Designing a minibinder against Imm1

The target is the immunity protein Imm1 from Actinosynnema.

Target sequence: MVTRLRISHQRGKPILAASVAELDAAIDLISGDSARQECPSMVEITIEEDPYGHAYIDAGIGVEQGFVHLNGPDTYRTTVGDPNAAGTVLYDCCGNGEDVPAREEVPLATVHAVLAAFLAHDGLIPDDHPDLHLSPTG

Starting binder sequence: SKMEEIKEVIEEFLKVAKEVEEALEEPSEEFDKLVEELKNNPEKGVEVSREINKFVLKKELDNYYIMLLELAHTKLRRIERRN

Backbone model:
Amino acid sequence: MVTRLRISHQRGKPILAASVAELDAAIDLISGDSARQECPSMVEITIEEDPYGHAYIDAGIGVEQGFVHLNGPDTYRTTVGDPNAAGTVLYDCCGNGEDVPAREEVPLATVHAVLAAFLAHDGLIPDDHPDLHLSPTG
Amino acid sequence: SKMEEIKEVIEEFLKVAKEVEEALEEPSEEFDKLVEELKNNPEKGVEVSREINKFVLKKELDNYYIMLLELAHTKLRRIERRN
């Protein structure tokens, strides 16, 4: 069975990705849009065939940085960059501003790696993935 | 309070749901009932918003709607899971 990610980026139709190559191309496309915007884009990523039967992701995809929120069935995990960073960064979700803790921002390469792991593990990223950290529920 | 946060996110959700109602080709009794249930039962916000999102996804409307509804649903899940 081939897992396919459904990436909700902008108005219109979602981007579908079934391989790392397709996923990386989608990330590059979104990063390019972010470069032309006042603030970077945020997207939602689900497993296409059963979006509410699996974990799902809210991801920020900027030019140099981004973030990942992994919303699992029982846990929430996030990226952490500088744990001492204060405040929030504004991301664009279809024209709606969303404040994201600045400490969650990581290099875009880290976002690539986490999203590739999401695809590779059919939405079940191992608990010991080095780039994801448990967050309080909420 | 936690319930006040839930109600604020439900209001965010309902604003998008109103746009969905206007985007539907025909009125939907099922959708209207679910929206009313969400308004009247904020303590069931995660459960009811999930059912609304399942309905909307089947309609294959512009990605804008489901993307914003899913974001709001995620916020509700996070609030409900806090201690």

Every structure here, and every gain, loss or lack of change, is computed rather than measured.

What happens when the binder takes the mutations E12I and R82F? Prediction: binding is essentially unchanged, so the starting design remains the reference, the design each new round builds on and is compared with. E12I removes a negative charge near the target's E98, while F82 rests against the target's T137 as the arginine did. Relieving that repulsion brings no evident benefit in this pairing.

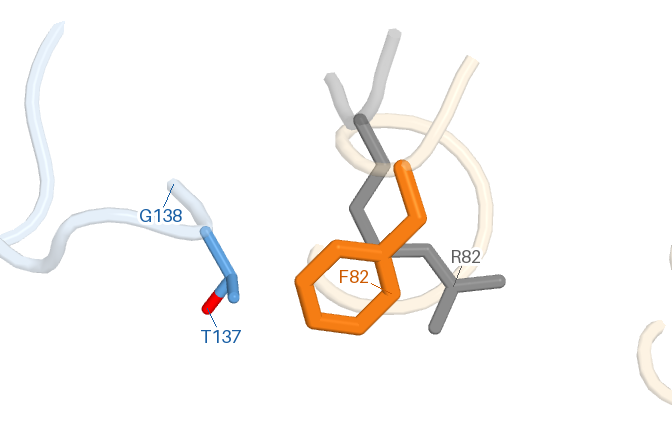
R82F beside target T137 and G138, with the old side chain gray, the new one orange and target residues blue. In every panel, a dashed line is a polar contact in that particular model; some don't hold up in repeat predictions, and the text doesn't count them.

How do D62W and R81K fare? Prediction: the variant is expected to be a much weaker binder and is dropped. In the reference, binder D62 and R81 hydrogen-bond to the target backbone at G12 and P73, near opposite ends of the binder's fourth helix. The variant cannot be placed reliably on the target, so disruption of those bonds is only a possible explanation.

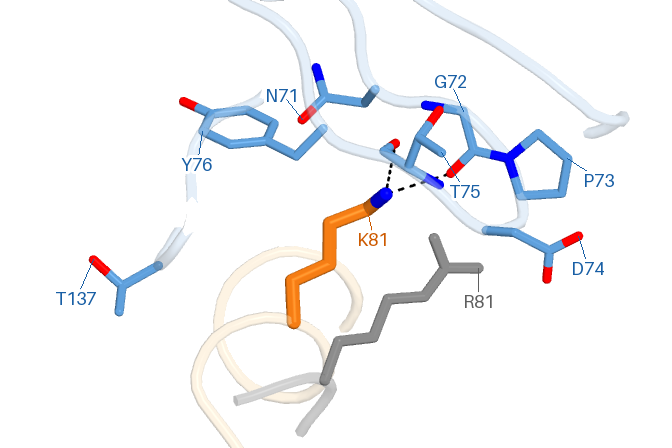
R81K near target P73, D74 and Y76.

What about T74R with R81N? Prediction: the score is about level, and the reference stands. Binder R74 trades a hydrogen bond to target Y56 for salt bridges with target D58 and E98 and a bond to target H69. Meanwhile binder K75 loses its own bridge to E98, and N81 lacks the arginine's backbone bond. The gains and losses may cancel.

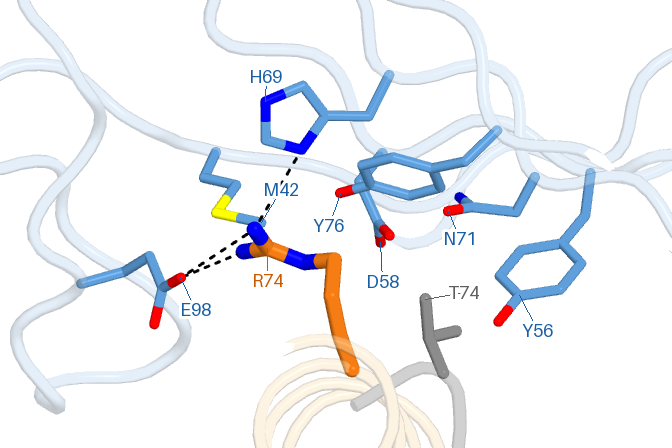
T74R among target Y56, D58, H69 and E98.

What do M67D and R78K do? Prediction: they sharply diminish modelled binding and are discarded. Binder M67 had nestled against target S8, H9 and C94, and R78 had hydrogen-bonded to target H69 and N71. No trustworthy complex emerges for the variant, though burying a charge in place of methionine is plausibly costly.

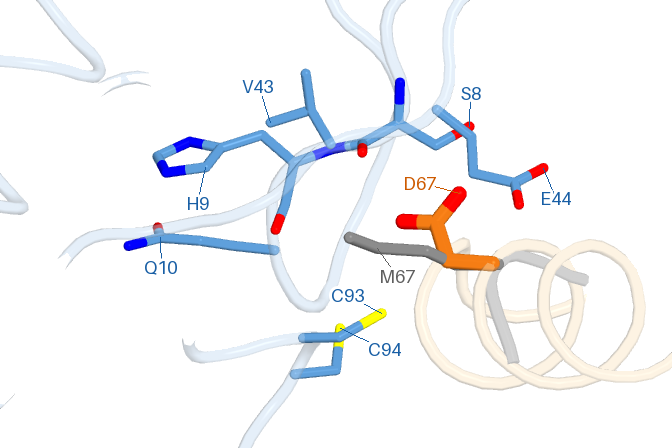
M67D, laid onto the earlier design's pose, near target S8, H9, E44 and C94.

Where do N53F and R77N lead? Prediction: to a better predicted binder, which becomes the reference. Binder N77 hydrogen-bonds to the target's N71 and T75 backbone, replacing the arginine's bonds to the target's Y56 and G72 backbone. Binder F53 makes no consistent contact in this model, although the asparagine touched target Y52. The shorter polar side chain at 77 may fit better, but neither mutation is tested alone.

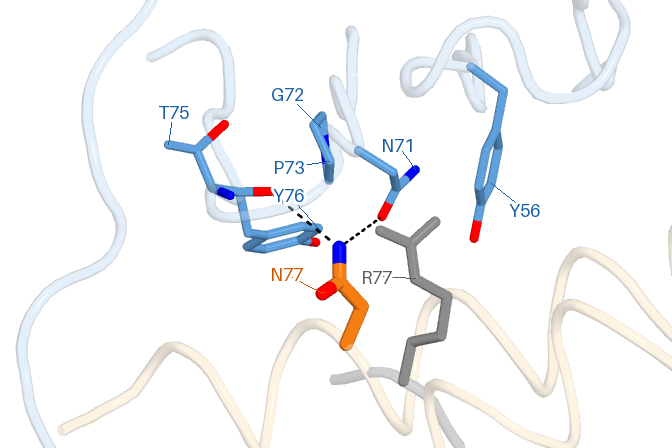
R77N with target Y56, N71, G72 and T75.

How does the binder respond to R50F and I52V in its third helix? Prediction: it is less likely to bind, by the model, so neither is kept. Binder position 50 only grazes the target before and after, and 52 has no lasting contact. Binder N77 loses its bond to the target's T75 backbone, but the mutated residues' own contacts explain little.

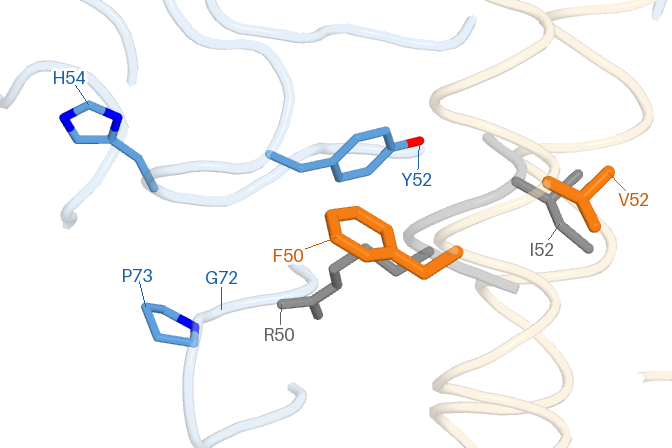
R50F and I52V with target Y52, H54, G72 and P73.

What follows from E70R and L71F? Prediction: the pair is predicted to boost binding greatly, and this design is the new reference. Binder E70 sat near two like charges, target E44 and D58. Arginine instead forms a salt bridge with E44 and hydrogen-bonds to the target backbone at P51 and Y52. Binder F71 keeps the leucine's contacts with target C93 and E98 and also reaches target M42 and D58. Matching charges and fuller packing probably both help, though their shares cannot be separated.

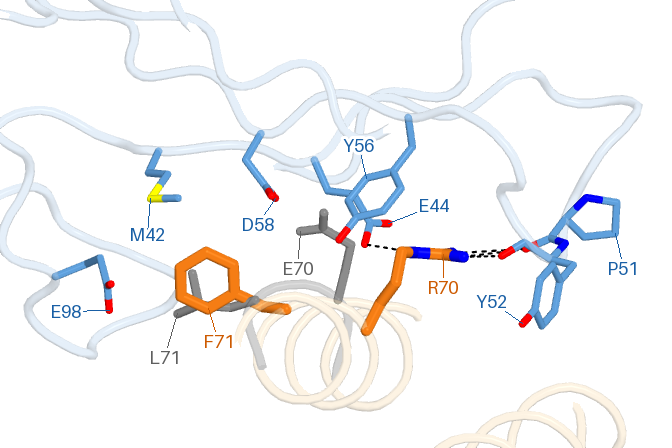
E70R and L71F among target M42, E44, P51, Y52, D58 and E98.

What if F71H is paired with R78Q? Prediction: the result is inferior by the score and is set aside. Binder H71 hydrogen-bonds to target E98 but gives up target M42, D58 and C93. Binder Q78 still touches target Y76, without the arginine's hydrogen bonds. A new polar bond apparently does not repay these losses.

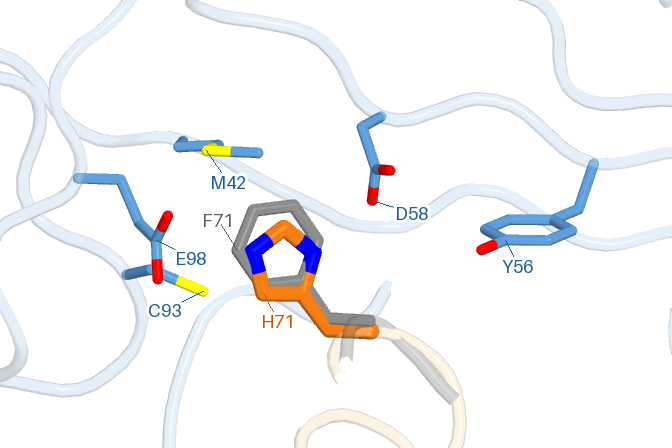
F71H near target M42, D58, C93 and E98.

How does a round with D62Q and L68Y turn out? Prediction: expected binding hardly moves, and the reference stays. Binder Q62 loses the bond to the target's G12 backbone, while Y68 settles against target C93 and N96, which the leucine only brushed. Either the effects offset each other or neither matters much.

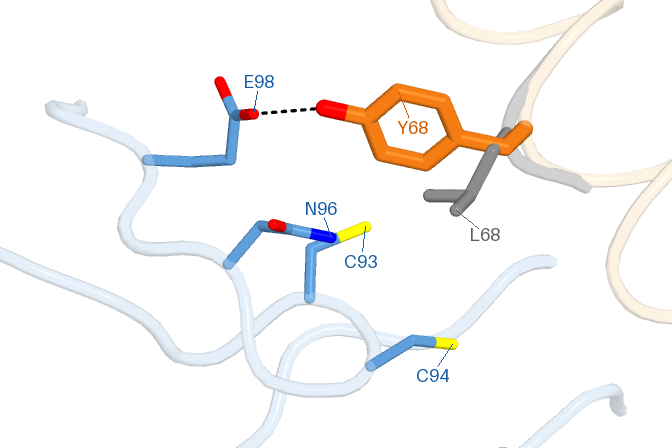
L68Y beside target C93, C94 and N96.

What comes of F53Y and N63M? Prediction: a far poorer predicted binder, which is not kept. In the current reference, binder F53 lies against target Y52, and N63 hydrogen-bonds to target R6 and S8. Both replacements make only glancing contact. Methionine lacks the amide that made those bonds, which may account for part of the drop.

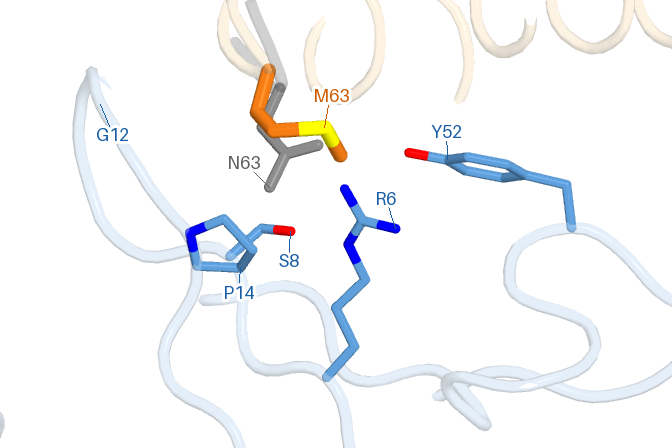
N63M near target R6, S8 and Y52.

What is the effect of R70K with R81Y? Prediction: the design is much less likely to bind, by the model, and is dropped. Binder K70 keeps the positive charge but loses the salt bridge to target E44 and the bonds to the target's P51 and Y52 backbone. Binder Y81 lies along target D74, T75 and Y76 without the arginine's backbone bonds. Arginine's branched, multiply bonding tip seems to offer more than charge or bulk.

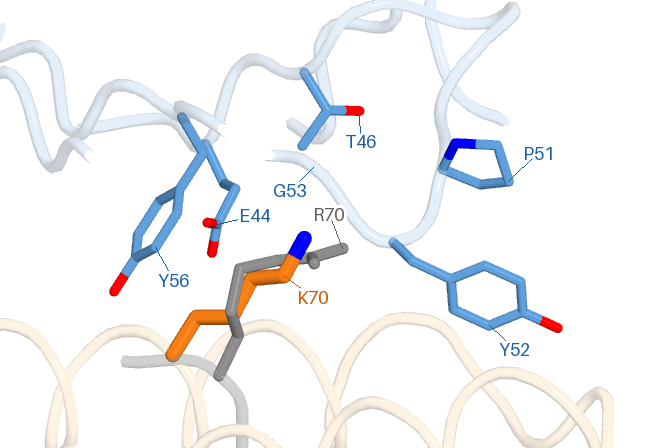
R70K with target E44, P51, Y52 and Y56.

How do F53W and N83S compare with the reference? Prediction: they are far inferior by the score, so the reference holds. Binder W53 still meets target Y52, and position 83 is marginal either way. Elsewhere, binder R70 loses its bond to the Y52 backbone and T74 its contact with target N71. The larger ring may nudge the interface out of register.

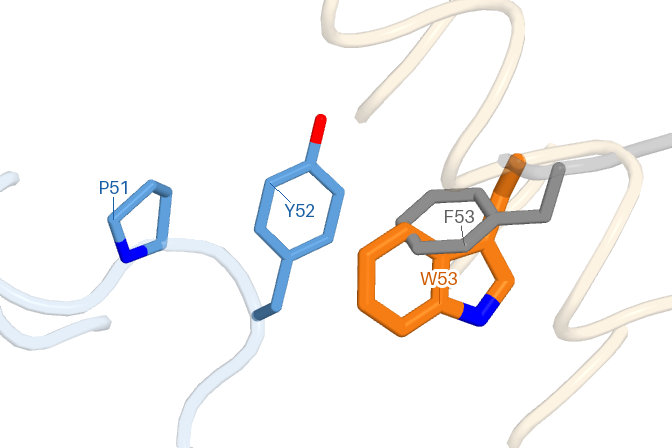
F53W beside target P51 and Y52.

And E19D together with F53S? Prediction: this is expected to be a much weaker binder, and it is discarded. Binder E19 only skimmed target R11, and the aspartate has no stable contact. Binder S53 loses target Y52, and R70 again loses its bond to that residue's backbone. The phenylalanine may help hold this target loop where the arginine can reach it.

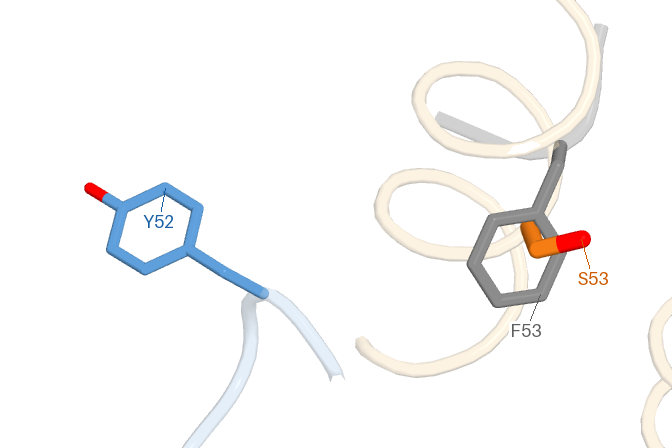
F53S next to target Y52.

What do Y65L and A72F bring? Prediction: the design is superior by the score and takes over as the reference. Binder L65 gives up the tyrosine's faint touch on target R11, and F72 just reaches target N96. Binder T74 gains packing against target Y56, while some other contacts disappear. These shifts do not clearly explain the improvement.

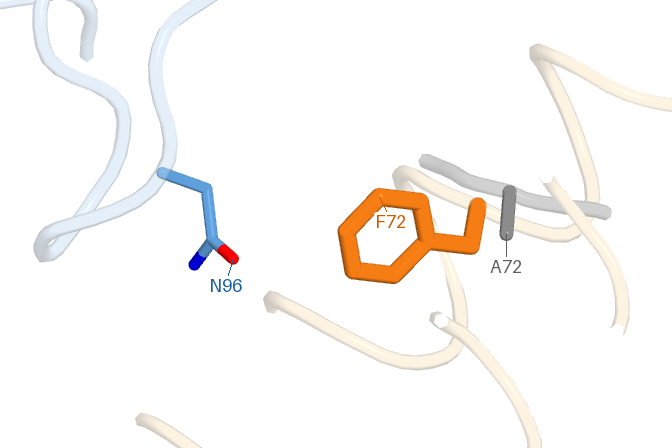
A72F near target N96.

What happens with valine at two binder positions, R70V and T74V? Prediction: the pair is predicted to diminish binding severely and is rejected. The model finds no dependable arrangement for the complex. Valine can supply neither R70's salt bridge to target E44 nor T74's hydrogen bond to target Y56, a likely reason for the decline.

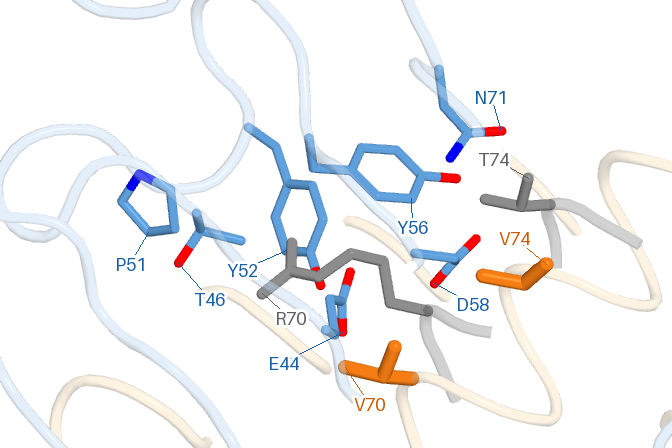
R70V and T74V with target E44, Y52, Y56 and N71.

How do N63H and K75N play out? Prediction: the variant is a much poorer predicted binder and goes no further. Binder H63 touches target S8 and P14 but lacks the hydrogen bonds to target R6 and S8, much as methionine did. K75N also removes the salt bridge to target E98. Either loss could contribute.

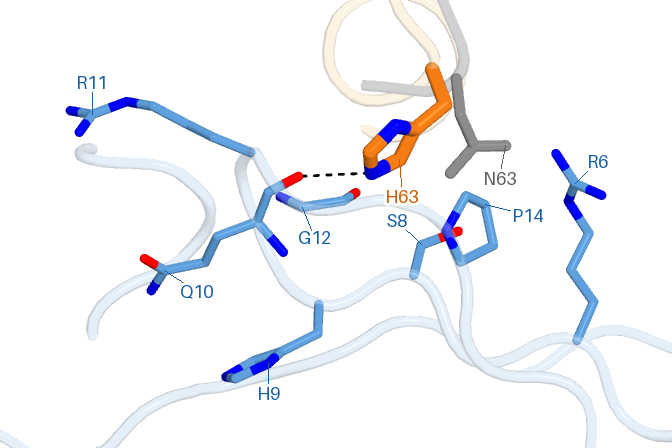
N63H among target R6, S8 and P14.

What if leucine and phenylalanine trade places, as F53L and L57F? Prediction: binding becomes far less likely, by the model, and the swap is not kept. Both binder residues still touch target Y52, and 57 keeps target P51. However, binder R70 and R81 lose their bonds to the target backbone at Y52 and D74. Exact shape may matter here more than overall greasiness.

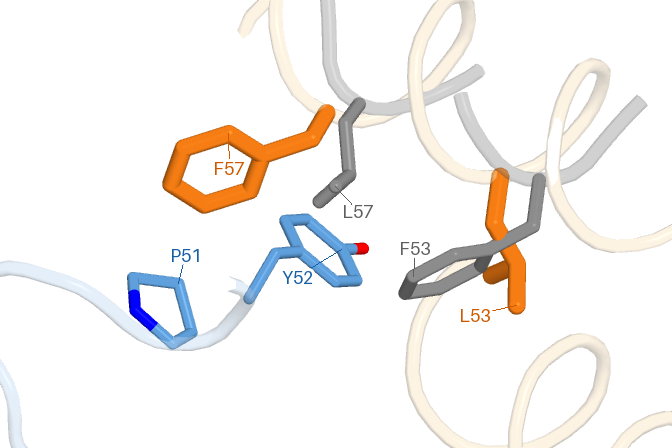
F53L and L57F beside target P51 and Y52.

Where does a round with R70F and R81Q land? Prediction: far below the reference by the score, so both are dropped. Binder F70 lies against target E44, Y52 and Y56, but a phenyl ring cannot reproduce the arginine's salt bridge or hydrogen bonds. Binder Q81 lets go of target D74. Packing appears to be a poor substitute for these polar links.

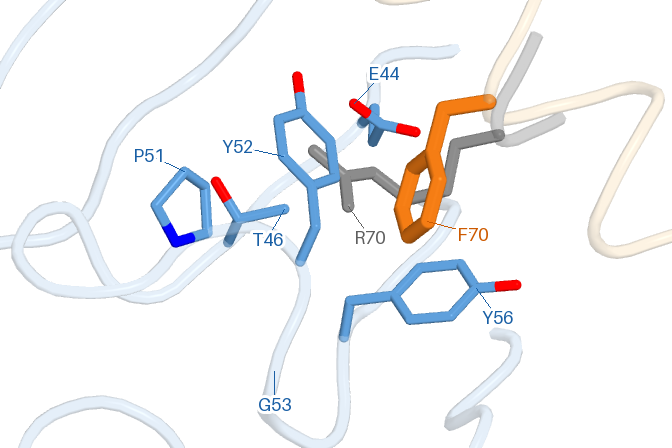
R70F with target E44, Y52 and Y56.

What results from K54D and R78K? Prediction: the variant is expected to be a weaker binder, and the reference is retained. Binder D54 loses the lysine's contact with target Y52, and nearby L57 slips off target P51. Binder K78 gains hydrogen bonds to target H69 and N71, but these apparently do not make up the difference.

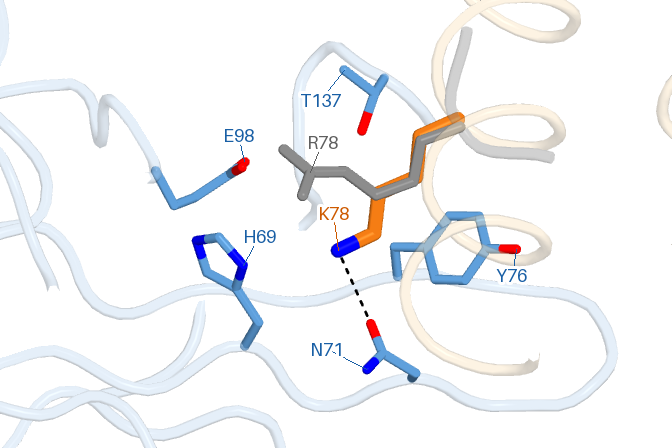
R78K near target H69, N71, Y76 and T137.

The best design overall carries N53F, Y65L, E70R, L71F, A72F and R77N. It is a far better predicted binder than the starting design, and its interface is modelled with confidence.

Final binder sequence: SKMEEIKEVIEEFLKVAKEVEEALEEPSEEFDKLVEELKNNPEKGVEVSREIFKFVLKKELDNYLIMLLRFFHTKLNRIERRN

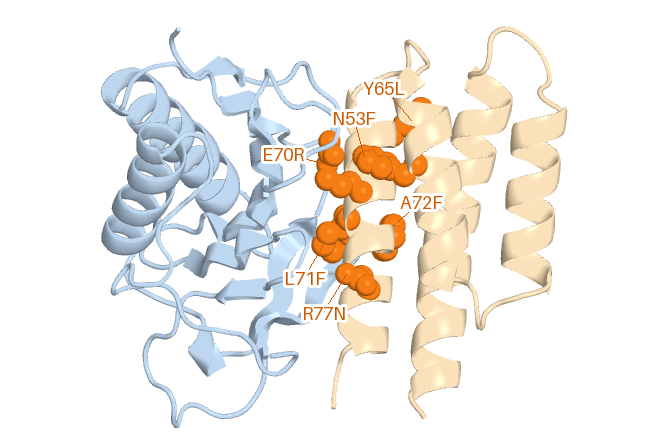
The whole final complex, with the target pale blue, the binder pale orange and side chains that differ from the start as orange spheres.

The predictions favor a binder whose fourth helix lies across the target's strands and answers their acidic residues with positive charge. Arginine at binder position 70 pairs with target E44 and bonds to the target's P51 and Y52 backbone, while lysine at 75 pairs with target E98. Binder M67 and F71 supply hydrophobic packing around target M42, C93 and C94, with Y64 against target R11 and C94. Small polar side chains suit 63, where asparagine bonds to target R6 and S8, and 74, where threonine bonds to target Y56, although arginine at 74 is tolerated in one pairing. Binder R78 and R81 reach target Y76 and D74. From the third helix, F53, K54 and L57 gather around target Y52.

The predictions disfavor designs that place an acid at binder position 54, 67 or 70, replace R70 even with lysine, alter the shape of F53, or give up the hydrogen bonds of N63. Because the mutations come in pairs, these preferences are inferences, and they are best supported at 53, 63 and 70, where different substitutions point the same way.